Tuning a minibinder against a bacterial DUF1311 protein

The surface this binder covers is a helical face of a bacterial DUF1311 domain-containing protein, where several arginines sit among leucines, alanines and tyrosines. The 67-residue minibinder meets it with helix 2, helix 3 and nearby loop residues. All structures here come from modelling, and the effects on binding are predicted from those models rather than measured.

Target sequence: MVSDSCAEYTKADAELNDVYAQVLREYSADKQFIIKLRQAQRAWLAFTAAHLSALYPDPNPMTYGSVNRTCRCLVMADLTRERTTQLRQWLKGAEEGDVCAGSIKRRA

Starting binder: MPEKMTPEEIKREAIREALREVGTDDPSEIIEAIFDKLDELFEEHYPGIDASQYWQAVAQIYEEEYQ

The predicted pose of the binder on its target:
């Protein structure tokens, strides 16, 4: 069965948006964190655009063939799932004694 | 006559406006310009909405339809 890579990207994007929205809601009282989180998300999106450009640097659409859309969607799905994993850390919380937790709230 | 764009219309208009104005082919600068236009349009039509929740959707449209 051939998986639809762009459907995978769409699903990964929806999951990231859901997690991002949950973090924004849970941490809404921490105004400095919310500002920095939005900045980090914006920078991450800018990174993904640059990353794809580095992977497929030739602007000629014929260079990579019609499969390139499939390839770009696969790359984006993977990057998006990894970002979701990073953001879930704020929802999971940090163990007591984790000196690197920063803004992540402690587990009860 | 007040004209209120839908979020779908805002996403696509942000891309069009940003692409008309950019003087760069740097993909990071282009996507950030799109986000600036998106934020501006959302503030105009839906004050108080956190436009950052639409950045991923507009980036996906740009990636799939303009790349």
């Amino acid at each position: 069965m051939v998986s639809d890579s762009c459907a995978e990207y769409t699903k990964a994007d929806a999951e990231l948006n859901d997690v991002y929205a949950q973090v924004l809601r849970e941490y809404s009282a921490d105004k400095q964190f919310i500002i920095k989180l939005r900045q980090a998300q914006r920078a991450w999106l800018a990174f993904t655009a640059a990353h794809l450009s580095a992977l497929y640097p030739d602007p000629n659409p014929m260079t990579y063939g019609s499969v390139n859309r499939t390839c770009r969607c696969l790359v984006m799905a993977d990057l998006t799932r990894e970002r979701t994993t990073q953001l879930r850390q704020w929802l999971k919380g940090a163990e007591e004694g984790d000196v690197c937790a920063g803004s992540i709230k402690r587990r009860a | 006559m007040p004209e209120k764009m839908t979020p779908e219309e805002i996403k696509r208009e942000a891309i069009r406006e940003a692409l008309r104005e950019v003087g760069t082919d740097d993909p990071s600068e282009i996507i950030e310009a799109i986000f600036d236009k998106l934020d501006e349009l959302f503030e105009e039509h839906y004050p108080g909405i956190d436009a950052s929740q639409y950045w991923q959707a507009v980036a996906q449209i740009y990636e799939e339809e303009y790349q």

Each candidate is built on the working design, meaning the best so far, and compared with it. Replacements are always in the binder, and target residues are marked as such.

If Q56M and Q67E are applied to the binder, binding is predicted to go down sharply. Q56, in helix 3, hydrogen-bonds to target D13 and Q41. Methionine still lies against target L16 and L45 but cannot supply those bonds, a plausible cost in this partly polar spot. At the C-terminus, E67 largely gives up the glutamine's contact with target R72. The starting design stays.

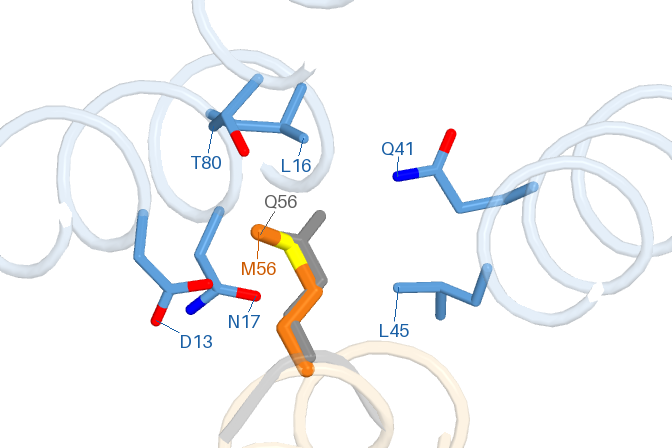
Q56M, with the old side chain in gray, the new one in orange, and target residues including D13, Q41 and L45 in blue. Here and below, any dashes link polar atoms that lie close in one sampled model; a bond that most other predictions lack is treated as absent in the text.

Honestly, the candidate with A57K and E63D, both in helix 3, looks like a step backward in the prediction. Position 57 only grazes target D13 either way. D63 keeps the salt bridge to target R72 but no longer rests against target Y9, L52 and R72, so glutamate's extra length may matter alongside its charge. Neither is kept.

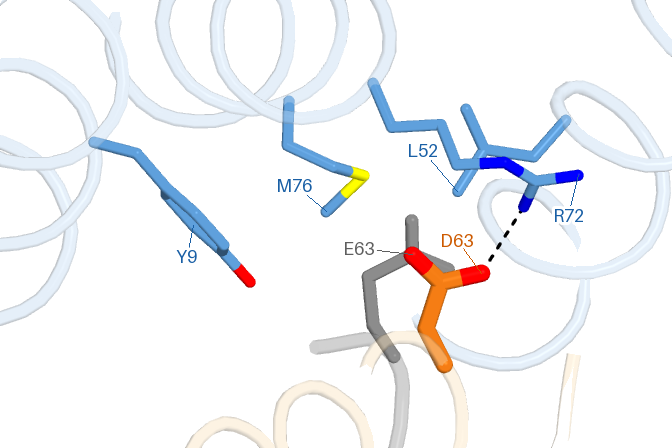
E63D beside target Y9, L52 and R72.

Predicted binding with D36E and D50E worsens greatly. D36 in helix 2 forms a salt bridge with target R42, and D50 in the loop forms one with target R38. Both replacements preserve charge, so the added length may be the trouble, but no reliable pose emerges to confirm it. The pair is dropped.

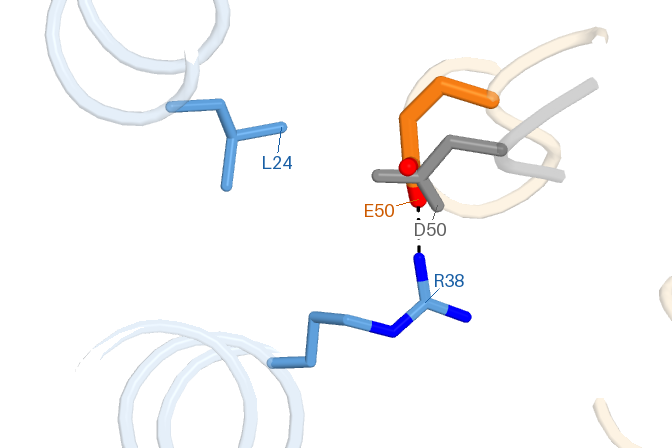
D50E near target L24 and R38.

The modelled grip of the D50R, Q53Y variant loosens drastically, and it is set aside. Arginine puts a positive charge where the binder paired with target R38, and tyrosine adds bulk where helix 3 meets target L24. Repulsion or crowding could be responsible, though the placement is too uncertain to tell.

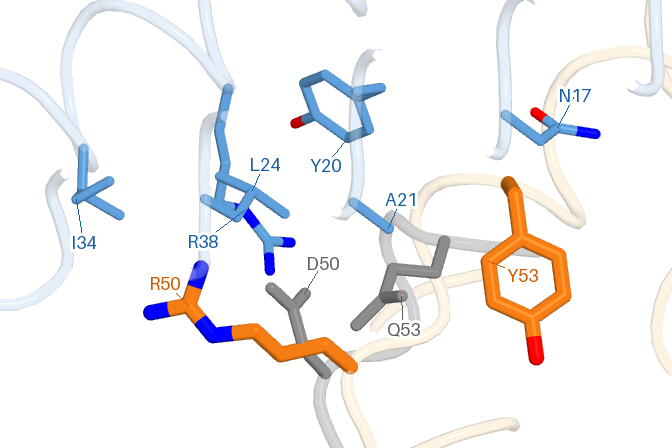
D50R and Q53Y with target Y20, L24 and R38.

With Q60E and E63A applied, expect binding to fall steeply. Q60, in helix 3, lies against target Y9 and hydrogen-bonds to target T10. Glutamate would bring negative charge near target D13, while A63 cannot make the bridge to target R72. Without a trustworthy pose these remain inferences, and both are discarded.

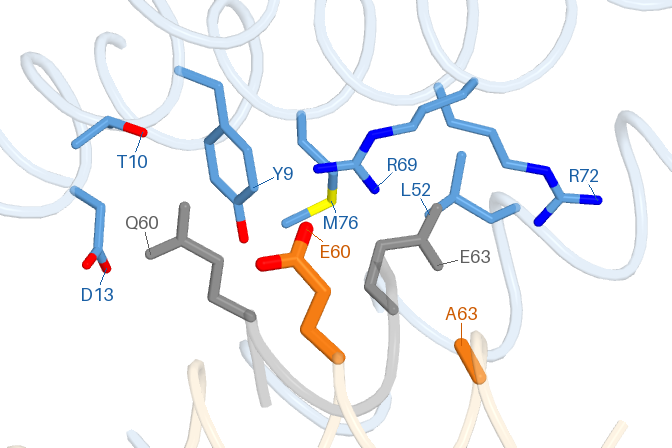
Q60E and E63A among target Y9, T10, D13 and R72.

The E32Q, W55V candidate looks like a big step backward in the model. Q32 removes a helix 2 charge that paired with target R42. V55 removes the broad helix 3 ring lying against target R38 and R42, and valine probably cannot cover those long side chains. No convincing complex is found, and neither carries forward.

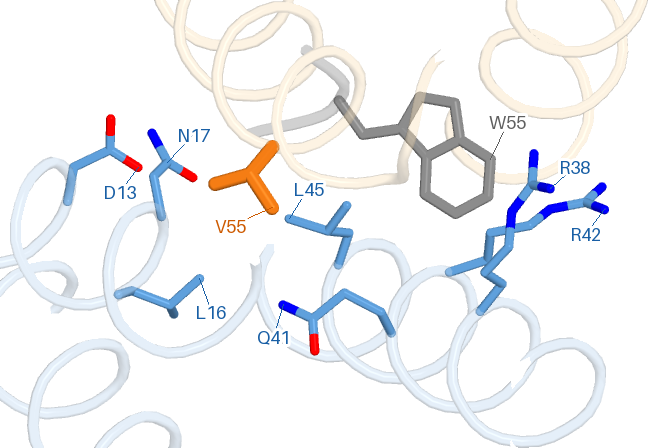
W55V beside target R38, Q41 and R42.

Computed binding with D50W and A59K worsens severely. Tryptophan cannot form the salt bridge to target R38, and lysine puts a long, charged chain in helix 3 where alanine just brushes target Y9 and L45. Either could be disruptive, but the pose is unresolved. The starting design remains in place.

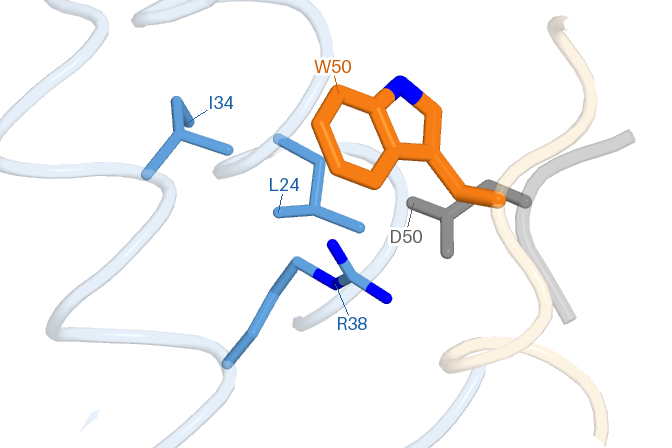
D50W near target L24, I34 and R38.

The predicted grip of the Q60R, E64Q variant tightens. R60 lies along target Y9 and T10 and forms a salt bridge with target D13. One helical turn along, Q64 trades the bridge to target R69 for contact with target Y9, while the binder's E63 takes over pairing with that arginine. The binder thus seems to gain a charge pair without abandoning target R69. This becomes the working design.

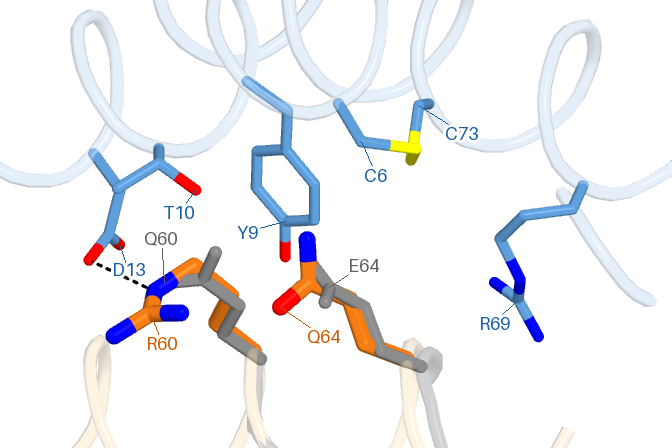
Q60R and E64Q with target Y9, T10, D13 and R69.

If E32K and Q53N go in, binding should go down, according to the model. K32 retains the backbone hydrogen bond with target R42 but swaps a salt bridge for a like charge, which is probably unwelcome. The shorter N53 only skims target L24. Both are left behind.

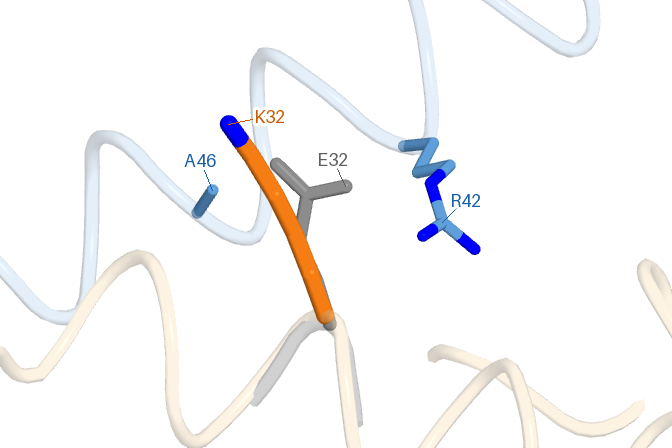
E32K beside target R42 and A46.

Frankly, D36I with A57L looks like a major setback for predicted binding. Isoleucine loses the salt bridge to target R42 and hardly reaches it, while L57 finds little to hold near target D13 and N17. The binder's E63 also lets go of target R69. Polar contacts seem to be lost with little in return, so the working design stands.

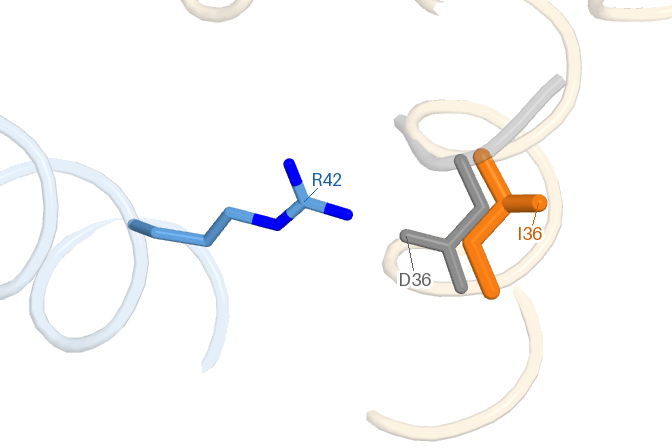
D36I next to target R42.

Modelled binding with R60Y and E63Q worsens substantially. Y60 still touches target Y9 and D13 and hydrogen-bonds to target T10, but the bridge to target D13 is gone. Neutral Q63 loses the bridges to target R69 and R72. Removing charge complementarity at both positions is the likely cost, and neither is retained.

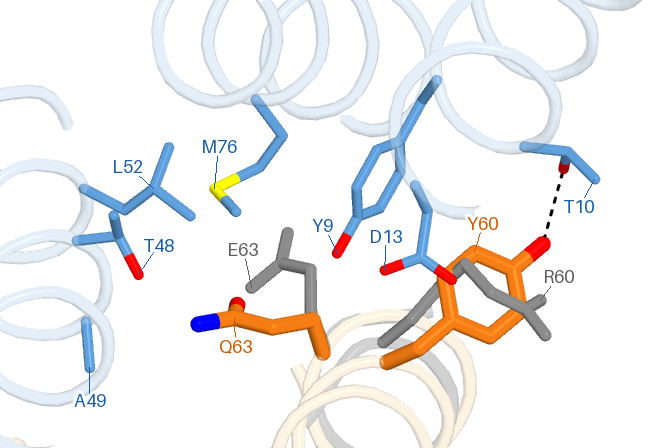
R60Y and E63Q near target Y9, D13 and L52.

The F35L, A59V variant is predicted to tighten its grip. In helix 2, the smaller L35 stays against target R42 but leaves target L45. V59 now reaches that leucine, as do the binder's I31 and W55. Shrinking one side chain while enlarging another may give a better nonpolar fit, even though the binder's Q56 loses some hydrogen bonding. Both join the working design.

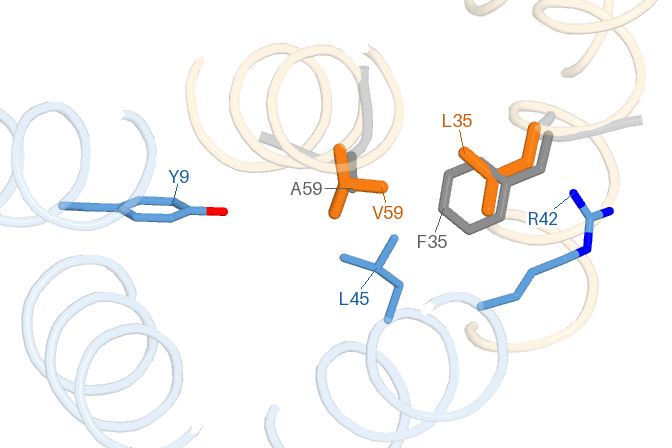
F35L and A59V around target Y9, R42 and L45.

Apply D50T and Q67K, and predicted binding goes down. Threonine is too short of charge to form the bridge with target R38 and scarcely contacts it, while K67 brings a positive charge close to target R72. Both look electrostatically unhelpful on this arginine-rich face, and the candidate is dropped.

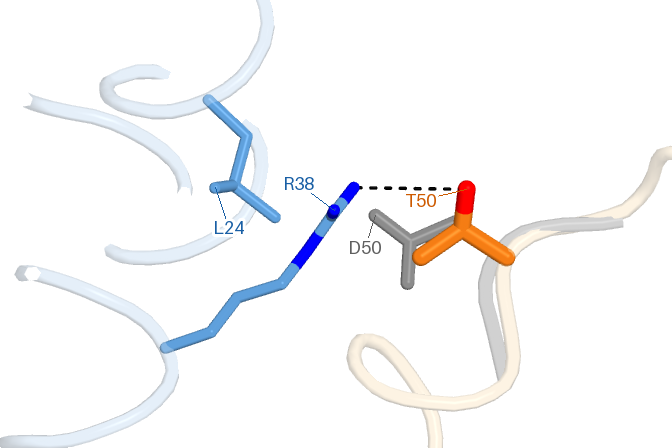
D50T near target L24 and R38.

The I31V, A57S candidate looks like an improvement in the prediction. V31, in helix 2, keeps contact with target L45 and gives up target A49, while S57 remains at the fringe of target D13 and N17. The binder's E63 settles against target Y9 and L52, but the contacts offer no clear explanation for the gain. Both are carried forward.

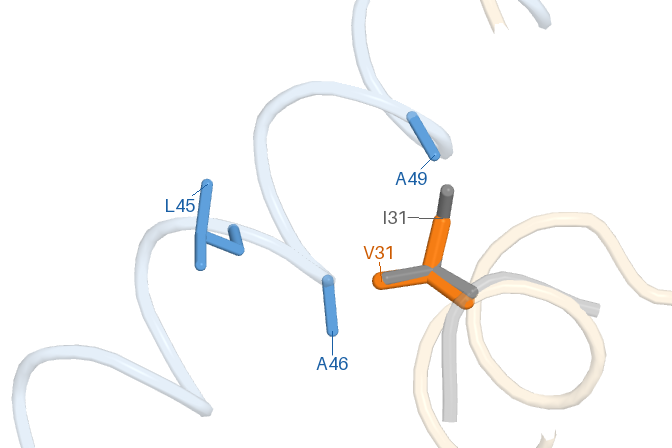
I31V with target L45, A46 and A49.

Expected binding with P27N and V59I worsens dramatically. P27, at the start of helix 2, rests on target A49 and S53, and asparagine replaces its rigid ring with a flexible polar group. Isoleucine may overfill the space beside target L45. With no dependable pose, both explanations are tentative, and the working design is unchanged.

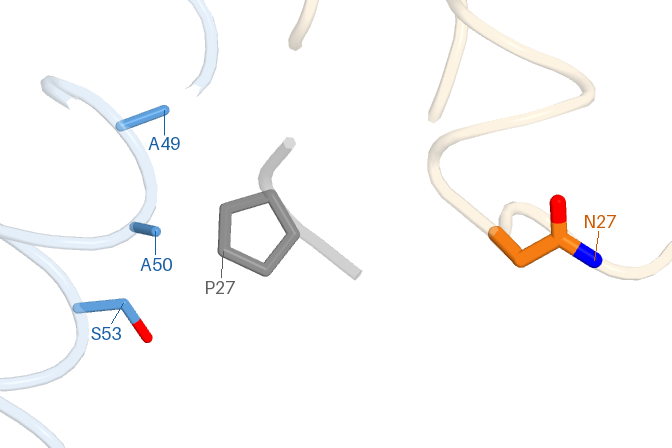
P27N, laid onto the earlier design's pose, near target A49, A50 and S53.

The computed grip of the E32N, Q56S variant tightens. N32 keeps its backbone hydrogen bond and close contact with target R42 without the salt bridge, so that charge appears dispensable. S56 exchanges contact with target L16 and Q41 for a hydrogen bond to target D13, which a short hydroxyl may be well placed to make. Both enter the working design.

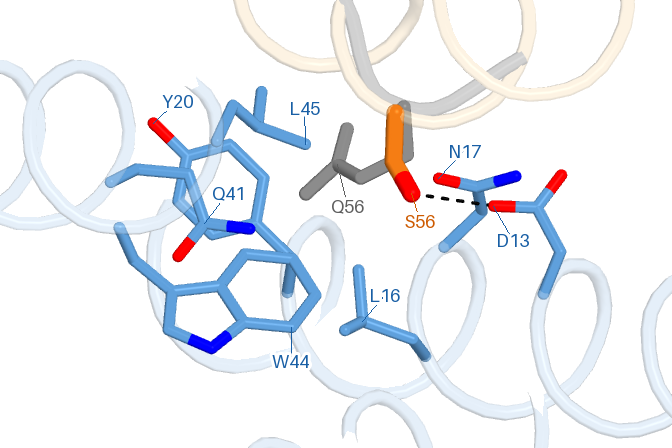
Q56S among target D13, L16, N17 and Q41.

If S28A and Q53V are added, binding is predicted to stay roughly flat. A28, in helix 2, still sits against target A46 but loses the hydrogen bond to its backbone. V53, like the glutamine before it, only brushes target Y20 and L24. Both positions seem to have some latitude, and the working design is retained.

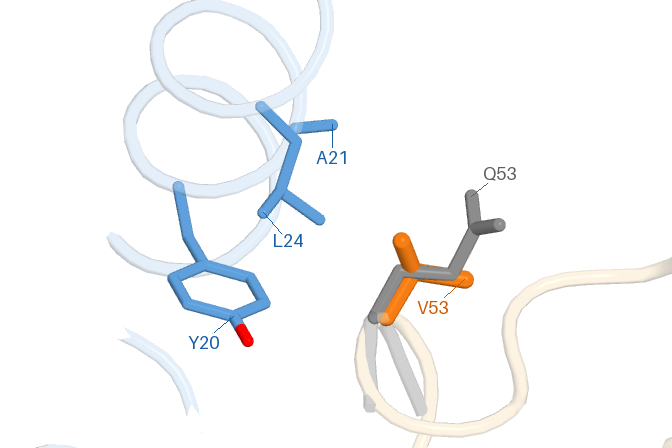
Q53V near target Y20, A21 and L24.

Honestly, R60K with Q67A looks like a wash in the model. K60 still lies along target Y9, T10 and D13, though without the salt bridge, suggesting that a long positive side chain may be enough. Position 67 makes little contact with target R72 either way. Neither is adopted.

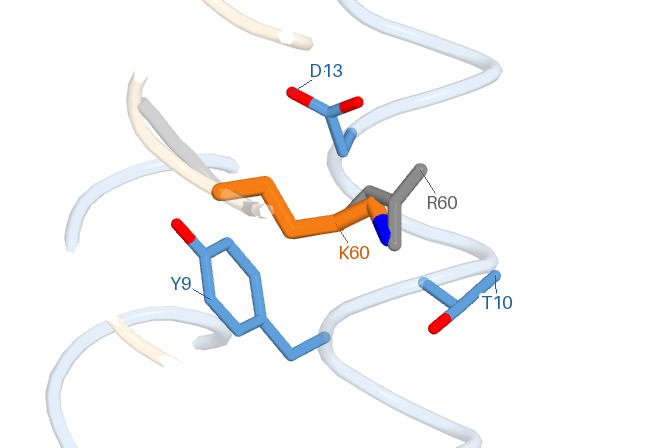
R60K beside target Y9, T10 and D13.

The best design overall carries I31V, E32N, F35L, Q56S, A57S, A59V, Q60R and E64Q. It is predicted to bind far better than the start, with a confidently modelled interface.

Final binder: MPEKMTPEEIKREAIREALREVGTDDPSEIVNAILDKLDELFEEHYPGIDASQYWSSVVRIYEQEYQ

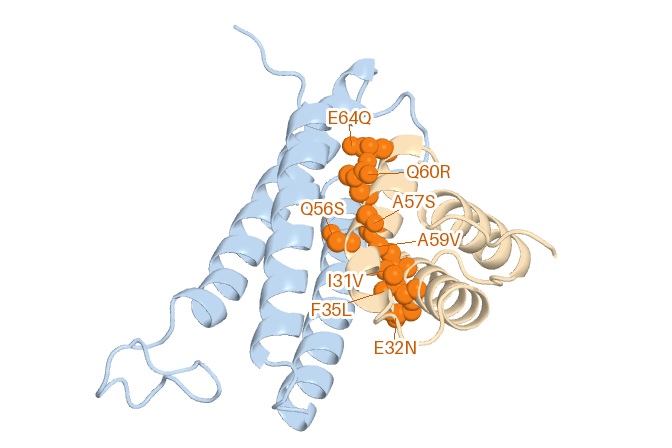
The final complex, with the target in pale blue, the binder in pale orange, and side chains that differ from the start as orange spheres.

So what does this target want? Every replacement came with a partner, so preferences at single positions are inferences. The predictions favor acids facing the target's arginines: binder D36 at target R42, D50 at target R38, and E63 at target R72. Every candidate that altered one of these fared worse, even when the charge was preserved. Near target D13, they favor a small hydrogen-bonding side chain at binder position 56 and a long positive one at 60, with Q64 alongside against target Y9.

Around target L45 and R42, the predictions favor modest nonpolar side chains at binder positions 31, 35 and 59, with neutral N32 nearby. They also support keeping W55 across target R38 and R42, and P27 against target A49. Binder positions 28, 53 and 67 appear to tolerate some change. The things to avoid are new positive charges beside the target's arginines, nonpolar replacements for the binder's key acids or its polar residue at 56, and anything larger than valine at 59.